# Mutating a minibinder against a Weizmannia acidilactici DUF1259 protein

The target is a DUF1259 domain-containing protein from Weizmannia acidilactici.

Target sequence: MIVSHPFCVVQRLRNINATILGRRTRSTLSLPFALSFENNRNGRTLNLGETVILENEINPFLTALRKRGITVTAVHNHRLFDSPRLMYMHWENVGNPFEFAQNSISTAKEAGLF

Starting binder sequence: VPFAVDENGRLVPPDGDPDDHLRFRVRRRRERVLPDGTVIVTYDIELDGLPFRLILVRGPDDPPEPPPLRPVED

Predicted structure:
């Protein structure tokens, strides 16, 4: 039997004027900034981050996350026919969920994602 | 587990630096219970003036949700 455990997601759409196949997009599949928190053990959760990111934002955001000891696990595209080019970045840790959320959002603001 | 909020509506991590607090406001709460007993609670929130959506999902066998977050008045 699979037992669901509580999890928490904090998310928004980035304000990027983008098209896919020539159509405007505001989808949670194209423009997300999202954090999830699950599997709490003694105040430590599995913390995951995902964001759409523009090419020129990648290195500033990555560098700032790494300075805070946060693991960056992926940088890739999802689509071939987007304009502008939409990249996606993933970061993660196990730790205090409030610290991860604060660090993720503050770093995103520093890097200009918001 | 929802975010902790101080008397001024700011996100307060349990051991965080007070100078790094994000201001946290709850604007709206919605709840949906699925046929299998899964509970989905959605809040429209602001973190440092930025709009976010907070989504809490728990299964029918998970511990009950703590008391709902209250909106902070302007």
């Amino acid at each position: 039997m699979i037992v669901s455990h509580p999890f928490c997601v904090v998310q928004r759409l980035r304000n990027i004027n983008a098209t896919i196949l020539g159509r405007r997009t505001r989808s949670t599949l194209s423009l997300p900034f999202a954090l999830s928190f699950e599997n709490n053990r003694n105040g430590r959760t599995l913390n995951l981050g995902e964001t759409v990111i523009l090419e020129n934002e990648i290195n500033p955001f990555l560098t700032a996350l790494r300075k805070r000891g946060i693991t960056v696990t992926a940088v890739h595209n999802h689509r071939l026919f987007d304009s502008p080019r939409l990249m996606y970045m993933h970061w993660e840790n196990v730790g205090n969920p409030f610290e991860f959320a604060q660090n993720s959002i503050s770093t995103a603001k520093e890097a200009g994602l918001f | 587990v929802p975010f902790a909020v101080d008397e001024n509506g700011r996100l307060v991590p349990p051991d965080g630096d007070p100078d790094d607090h994000l201001r946290f406001r709850v604007r709206r709460r919605r709840e949906r219970v699925l046929p299998d007993g899964t509970v989905i609670v959605t809040y429209d929130i602001e973190l440092d003036g930025l709009p976010f959506r907070l989504i809490l999902v728990r299964g029918p066998d998970d511990p009950p949700e703590p008391p709902p977050l209250r909106p902070v008045e302007d």

Every structure and binding outcome here is a computed prediction, not a measurement.

1. With D20H, the binder is predicted to grip the target about as well as the starting design, which remains the current lead. The mutation trades a negatively charged loop residue for a larger, mostly neutral imidazole. Neither design can be placed reliably on the target, so there are no contacts to compare.

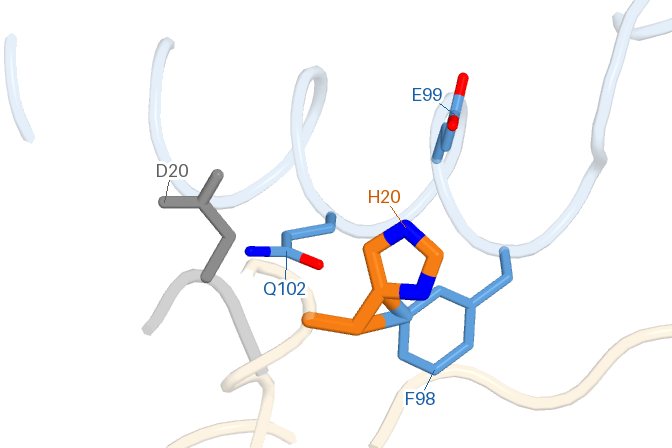
D20H with target Phe98, Glu99 and Gln102, the old binder laid onto the new pose; in close-ups the old side chain is gray, the new one orange and target residues blue. These views use one predicted model apiece and draw its polar contacts as dashes; a bond that most other predictions lack is treated as absent in the text.

2. I'd call L54E a loser for predicted binding, and Leu54 stays in the binder's fifth strand. The binding arrangement is uncertain before and after, so contacts offer no explanation. Glutamate puts a charge where a hydrophobic side chain was, which may unsettle the strand or its packing.

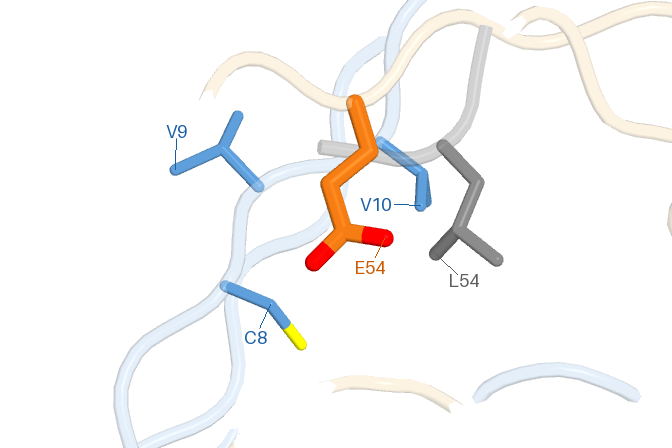
L54E with target Cys8, Val9 and Val10.

3. Introduced into a binder loop, P14L leaves the computed affinity roughly conserved and is not kept. Leucine frees the backbone from proline's ring and adds hydrophobic surface, but the binder still has no well-defined position on the target.

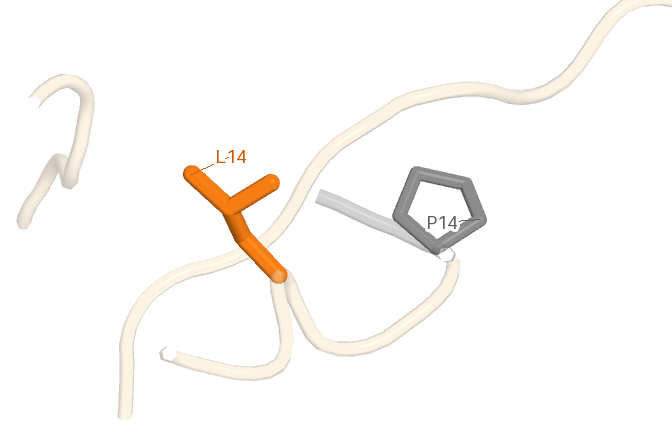
P14L, with the old binder laid onto the new pose and no target residue close enough to draw.

4. Note on L22Q: predicted binding stays about where it is, and the current lead is unchanged. This loop position goes from a hydrophobic side chain to a polar amide of similar bulk. With neither design convincingly docked, the tie says little about what Leu22 could do in a well-formed interface.

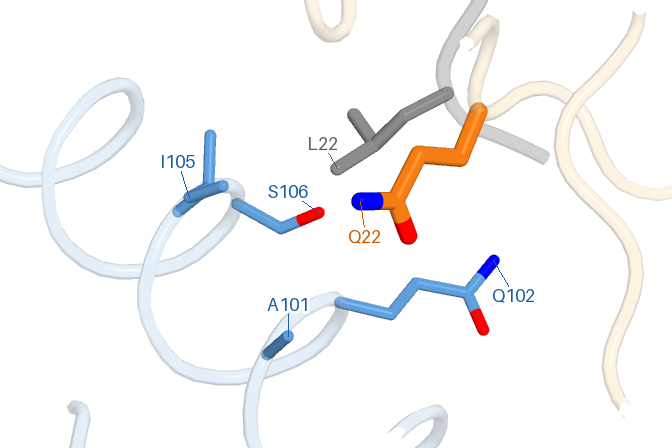
L22Q with target Ala101, Gln102, Ile105 and Ser106.

5. F52E probably leaves the binder holding the target less tightly, according to the prediction, so Phe52 is retained. The fifth strand loses a broad aromatic ring and gains a carboxylate that is costly to bury. Lost hydrophobic packing is a reasonable guess, though neither model is certain enough to show it.

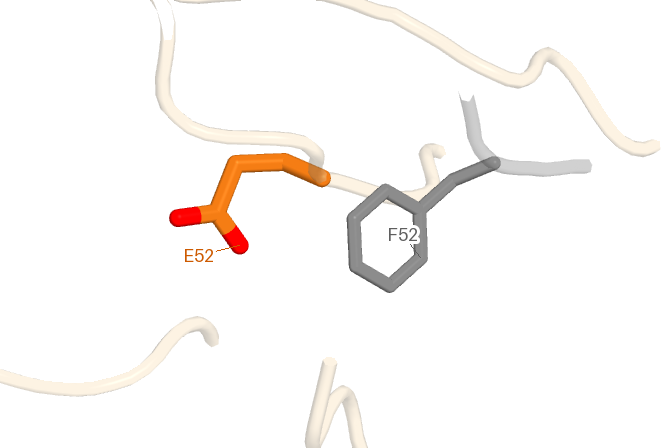
F52E, with the old binder superimposed on the new pose and no target residue within drawing range.

6. In silico, L50Q should scarcely alter affinity, and it is not carried forward. This mutation also makes the fifth strand more polar, but without adding a charge. That may make it easier to tolerate, although the position differs too and the docking remains unresolved with either residue.

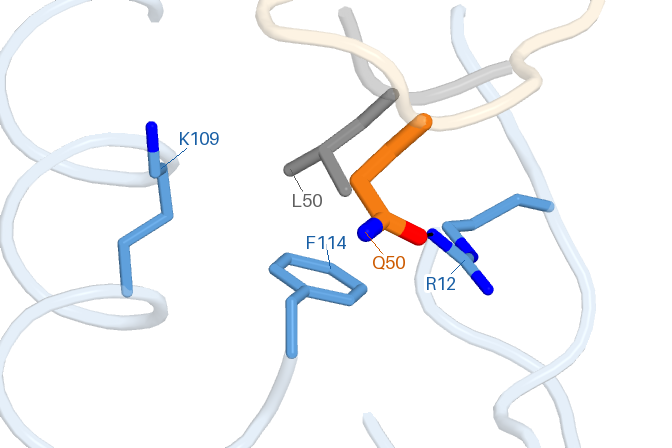
L50Q with target Arg12, Lys109 and Phe114.

7. With F24V, the binder is predicted to grip the target better, and this variant becomes the current lead. It now takes up a defined position on the target, yet Val24, in a loop, makes no consistent contact there. The benefit is therefore presumably indirect: replacing a bulky ring with a small branched side chain may let the binder adopt a shape that fits the target.

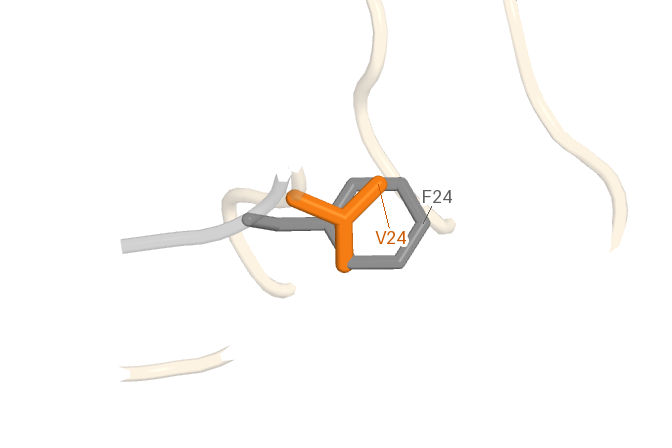
F24V, with no target residue close enough to draw.

8. I'd call P2D a loss for modelled binding, and it is dropped. In the current lead, the binder's loop residue Pro2 rests against target Cys8, Phe37, Thr45 and Pro97, a largely nonpolar patch. With aspartate, the binder no longer docks reliably. Proline's ring may matter both as a packing surface and as a restraint on the backbone, and aspartate supplies neither.

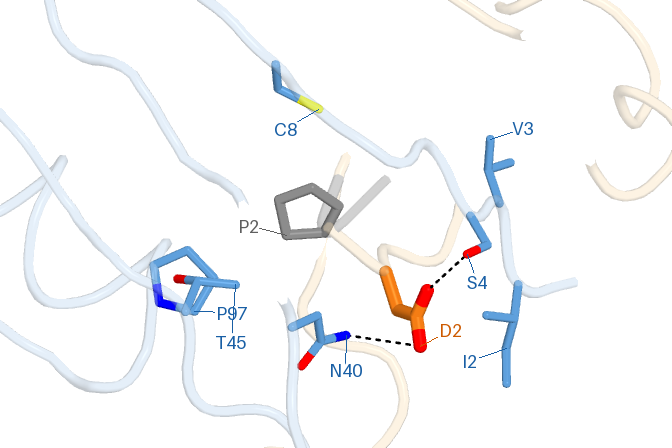
P2D with target residues including Cys8, Asn40, Thr45 and Pro97.

9. Introduced at the binder's N-terminus, V1G compromises the predicted affinity, so Val1 stays. Valine lies against target Pro6, whereas the glycine variant has no trustworthy placement. Removing the side chain probably costs a small hydrophobic contact and makes the end of the chain floppier.

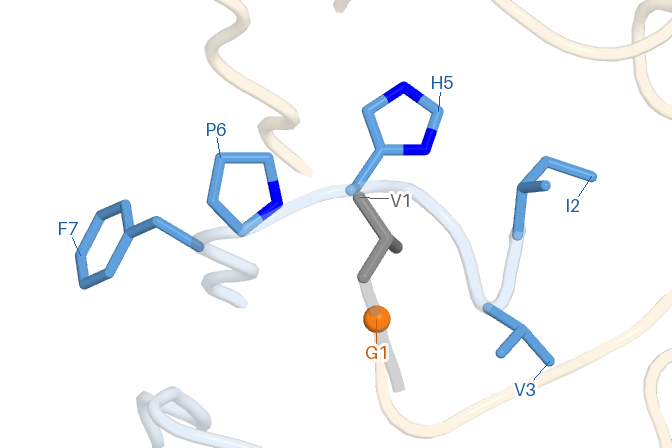
V1G with target Ile2, Val3, His5, Pro6 and Phe7.

10. Note on L56A: computed binding goes down, and the current lead stands. Leu56 reaches from the binder's fifth strand to target Cys8, itself in a strand, and with alanine the binding arrangement becomes uncertain. Cysteine is a fairly hydrophobic partner, and a lone methyl group is probably too short to cover it as leucine does.

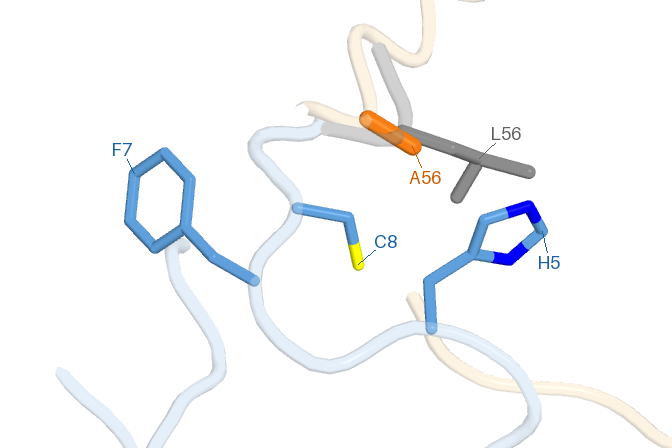
L56A with target His5, Phe7 and Cys8.

11. D62E is expected to leave the binder holding the target about as tightly, and Asp62 is kept. Both aspartate and glutamate at this loop position lean on target Pro6. The charge and the contact are preserved, which suggests that the site has room for an extra methylene but gains nothing from it.

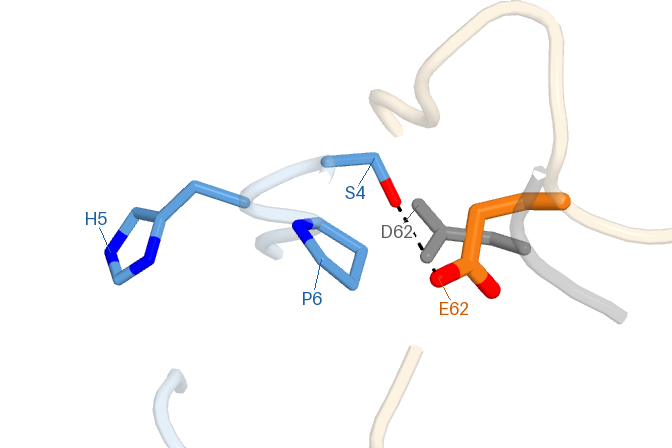
D62E with target Ser4, His5 and Pro6.

12. In silico, G59Y should lower affinity, so it is set aside. The binder's Gly59 sits in a loop and only grazes target His5, and the tyrosine variant cannot be positioned with confidence. A light contact does not always mean there is space to fill. The large ring may crowd the site, or the loop may need backbone angles that favor glycine.

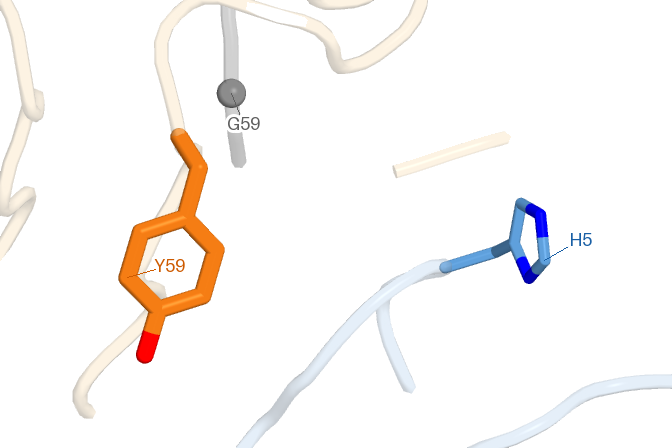
G59Y with target His5.

13. With F3E, the modelled grip on the target is worse, and Phe3 remains. This binder loop residue nestles among target Cys8, Phe37, Pro97 and Phe98, a hydrophobic group well suited to an aromatic ring. The glutamate variant loses its defined placement, plausibly because it gives up the ring's packing and brings a charge to a nonpolar surface.

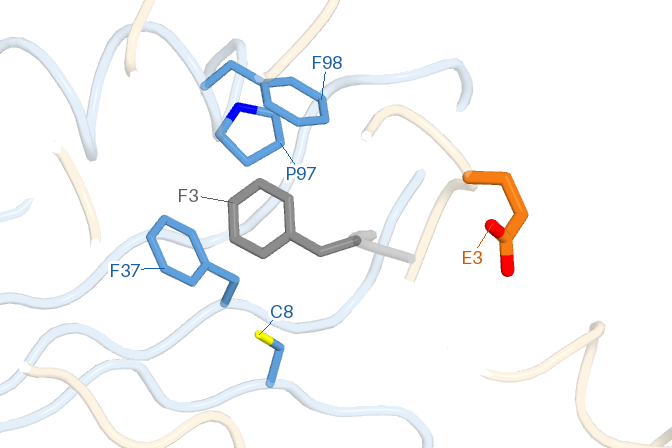
F3E laid onto the earlier design's pose, with target Cys8, Phe37, Pro97 and Phe98.

14. I'd call P2A a heavy loser for predicted binding, and it is discarded. The binder's Pro2 touches target Cys8, Phe37, Thr45 and Pro97, while the alanine variant has no dependable docking. Alanine is small and uncharged, so charge cannot account for both losses at this position. The common factor is removal of the proline ring, whose shape or rigidity appears to be what counts.

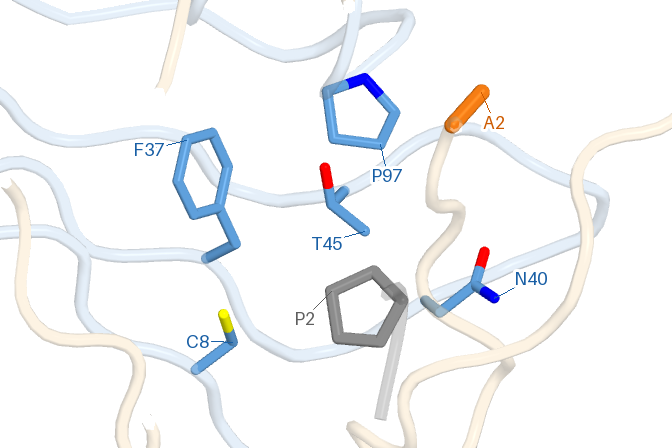
P2A laid onto the earlier design's pose, with target Cys8, Phe37, Asn40, Thr45 and Pro97.

15. Introduced into the binder, F3I gives a reduced computed affinity and is not adopted. Phenylalanine's fit against target Cys8, Phe37, Pro97 and Phe98 gives way to an uncertain arrangement. Isoleucine is strongly hydrophobic, so that property alone seems insufficient. It is shorter, branches next to the backbone and has no flat face to offer the target's rings.

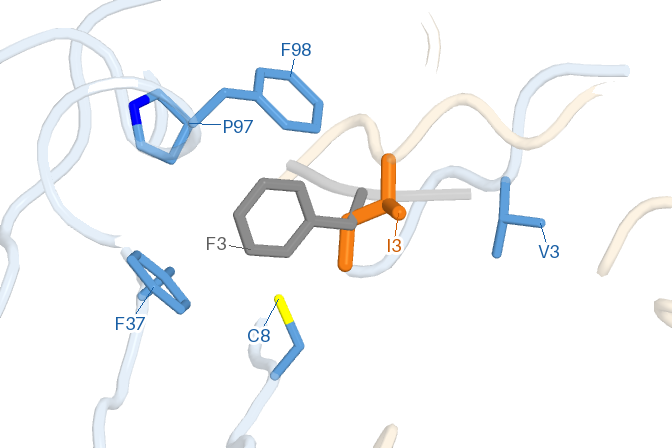
F3I with target Val3, Cys8, Phe37, Pro97 and Phe98.

16. Note on F3L: predicted binding falls, and the current lead keeps Phe3. Leucine branches farther from the backbone than isoleucine, yet it also fails to hold the binder reliably on the patch around target Phe37 and Phe98. Together, the glutamate, isoleucine and leucine variants suggest that this site needs phenylalanine's size or aromatic shape.

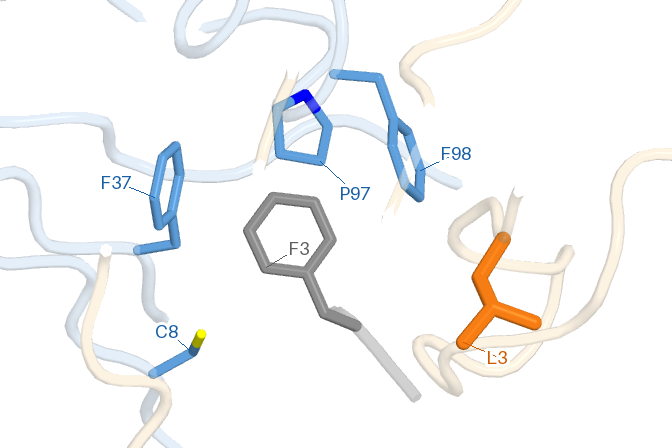
F3L laid onto the earlier design's pose, with target Cys8, Phe37, Pro97 and Phe98.

17. P13L is predicted to leave the binder holding the target far more tightly, and it joins F24V in the current lead. The binder's loop residue Pro13 touches target Phe98; leucine keeps that contact and also reaches target Asn40. Elsewhere, binder Phe3 gains target Thr45 and binder Thr38 gains target Val3. Binder Pro2 picks up target Pro6 while leaving Cys8, Thr45 and Pro97. A longer side chain and a freer backbone may let the binder reseat itself, so the gain need not come from the Asn40 contact alone.

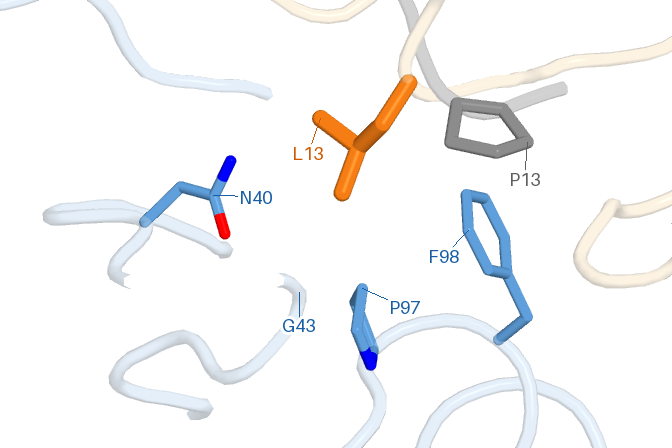
P13L with target Asn40, Gly43, Pro97 and Phe98.

18. In silico, P66A should lower affinity sharply, so Pro66 stays. Neither proline nor alanine at this binder loop position has a lasting contact with the target. Even so, binder Phe3 loses target Thr45, and binder Leu13 shifts from target Asn40 to Gly43. Proline may steady the binder from a distance, but these modest shifts do not clearly explain so large a drop.

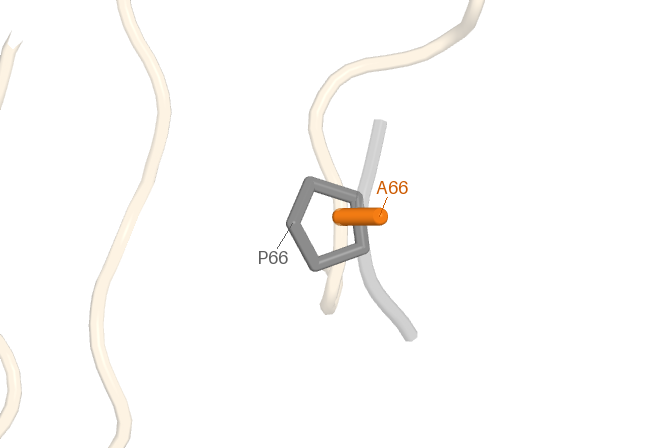
P66A, with no target residue near enough to draw.

The best design overall is F24V+P13L, which has a confidently modelled interface and is predicted to bind far better than the start.

Final binder sequence: VPFAVDENGRLVLPDGDPDDHLRVRVRRRRERVLPDGTVIVTYDIELDGLPFRLILVRGPDDPPEPPPLRPVED

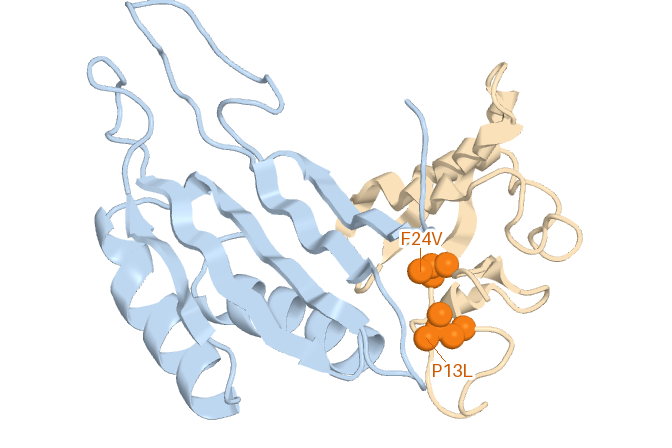
The whole final complex, with the target pale blue, the binder pale orange and the side chains changed by F24V+P13L as orange spheres.

The predictions favor a binder that covers the target's hydrophobic patch around Phe37 and Phe98. Binder Phe3 is central, meeting target Cys8, Phe37, Thr45, Pro97 and Phe98, and phenylalanine outperforms every replacement tried. Leucine is preferred to proline at binder position 13, where it spans target Asn40 and Phe98. Binder Leu22 lies against target Phe98 and Ala101, and binder Asp20 hydrogen-bonds to target Asn96, though both positions are tested only before the docking is defined.

The modelled interface also relies on strand pairing. Binder Arg53, Ile55 and Val57 form backbone hydrogen bonds with target Gln11, Val9 and Phe7, respectively. Hydrophobic side chains accompany them: binder Leu56 covers target Cys8, and binder Phe52 sits among target Val10, Gln11, Arg12, Phe33 and Ile105, which may explain the cost of F52E in hindsight. Binder Asp48 adds a salt bridge to target Lys109 that no variant tests.

Finally, the predictions favor valine at binder positions 1 and 24, proline at 2 and 66, and glycine at 59, several of which probably act through the binder's shape. They argue against acidic residues at 2, 3, 52 and 54, aliphatic substitutes for Phe3, trimming Val1 or Leu56, a bulky ring at 59, and especially alanine in place of Pro2 or Pro66.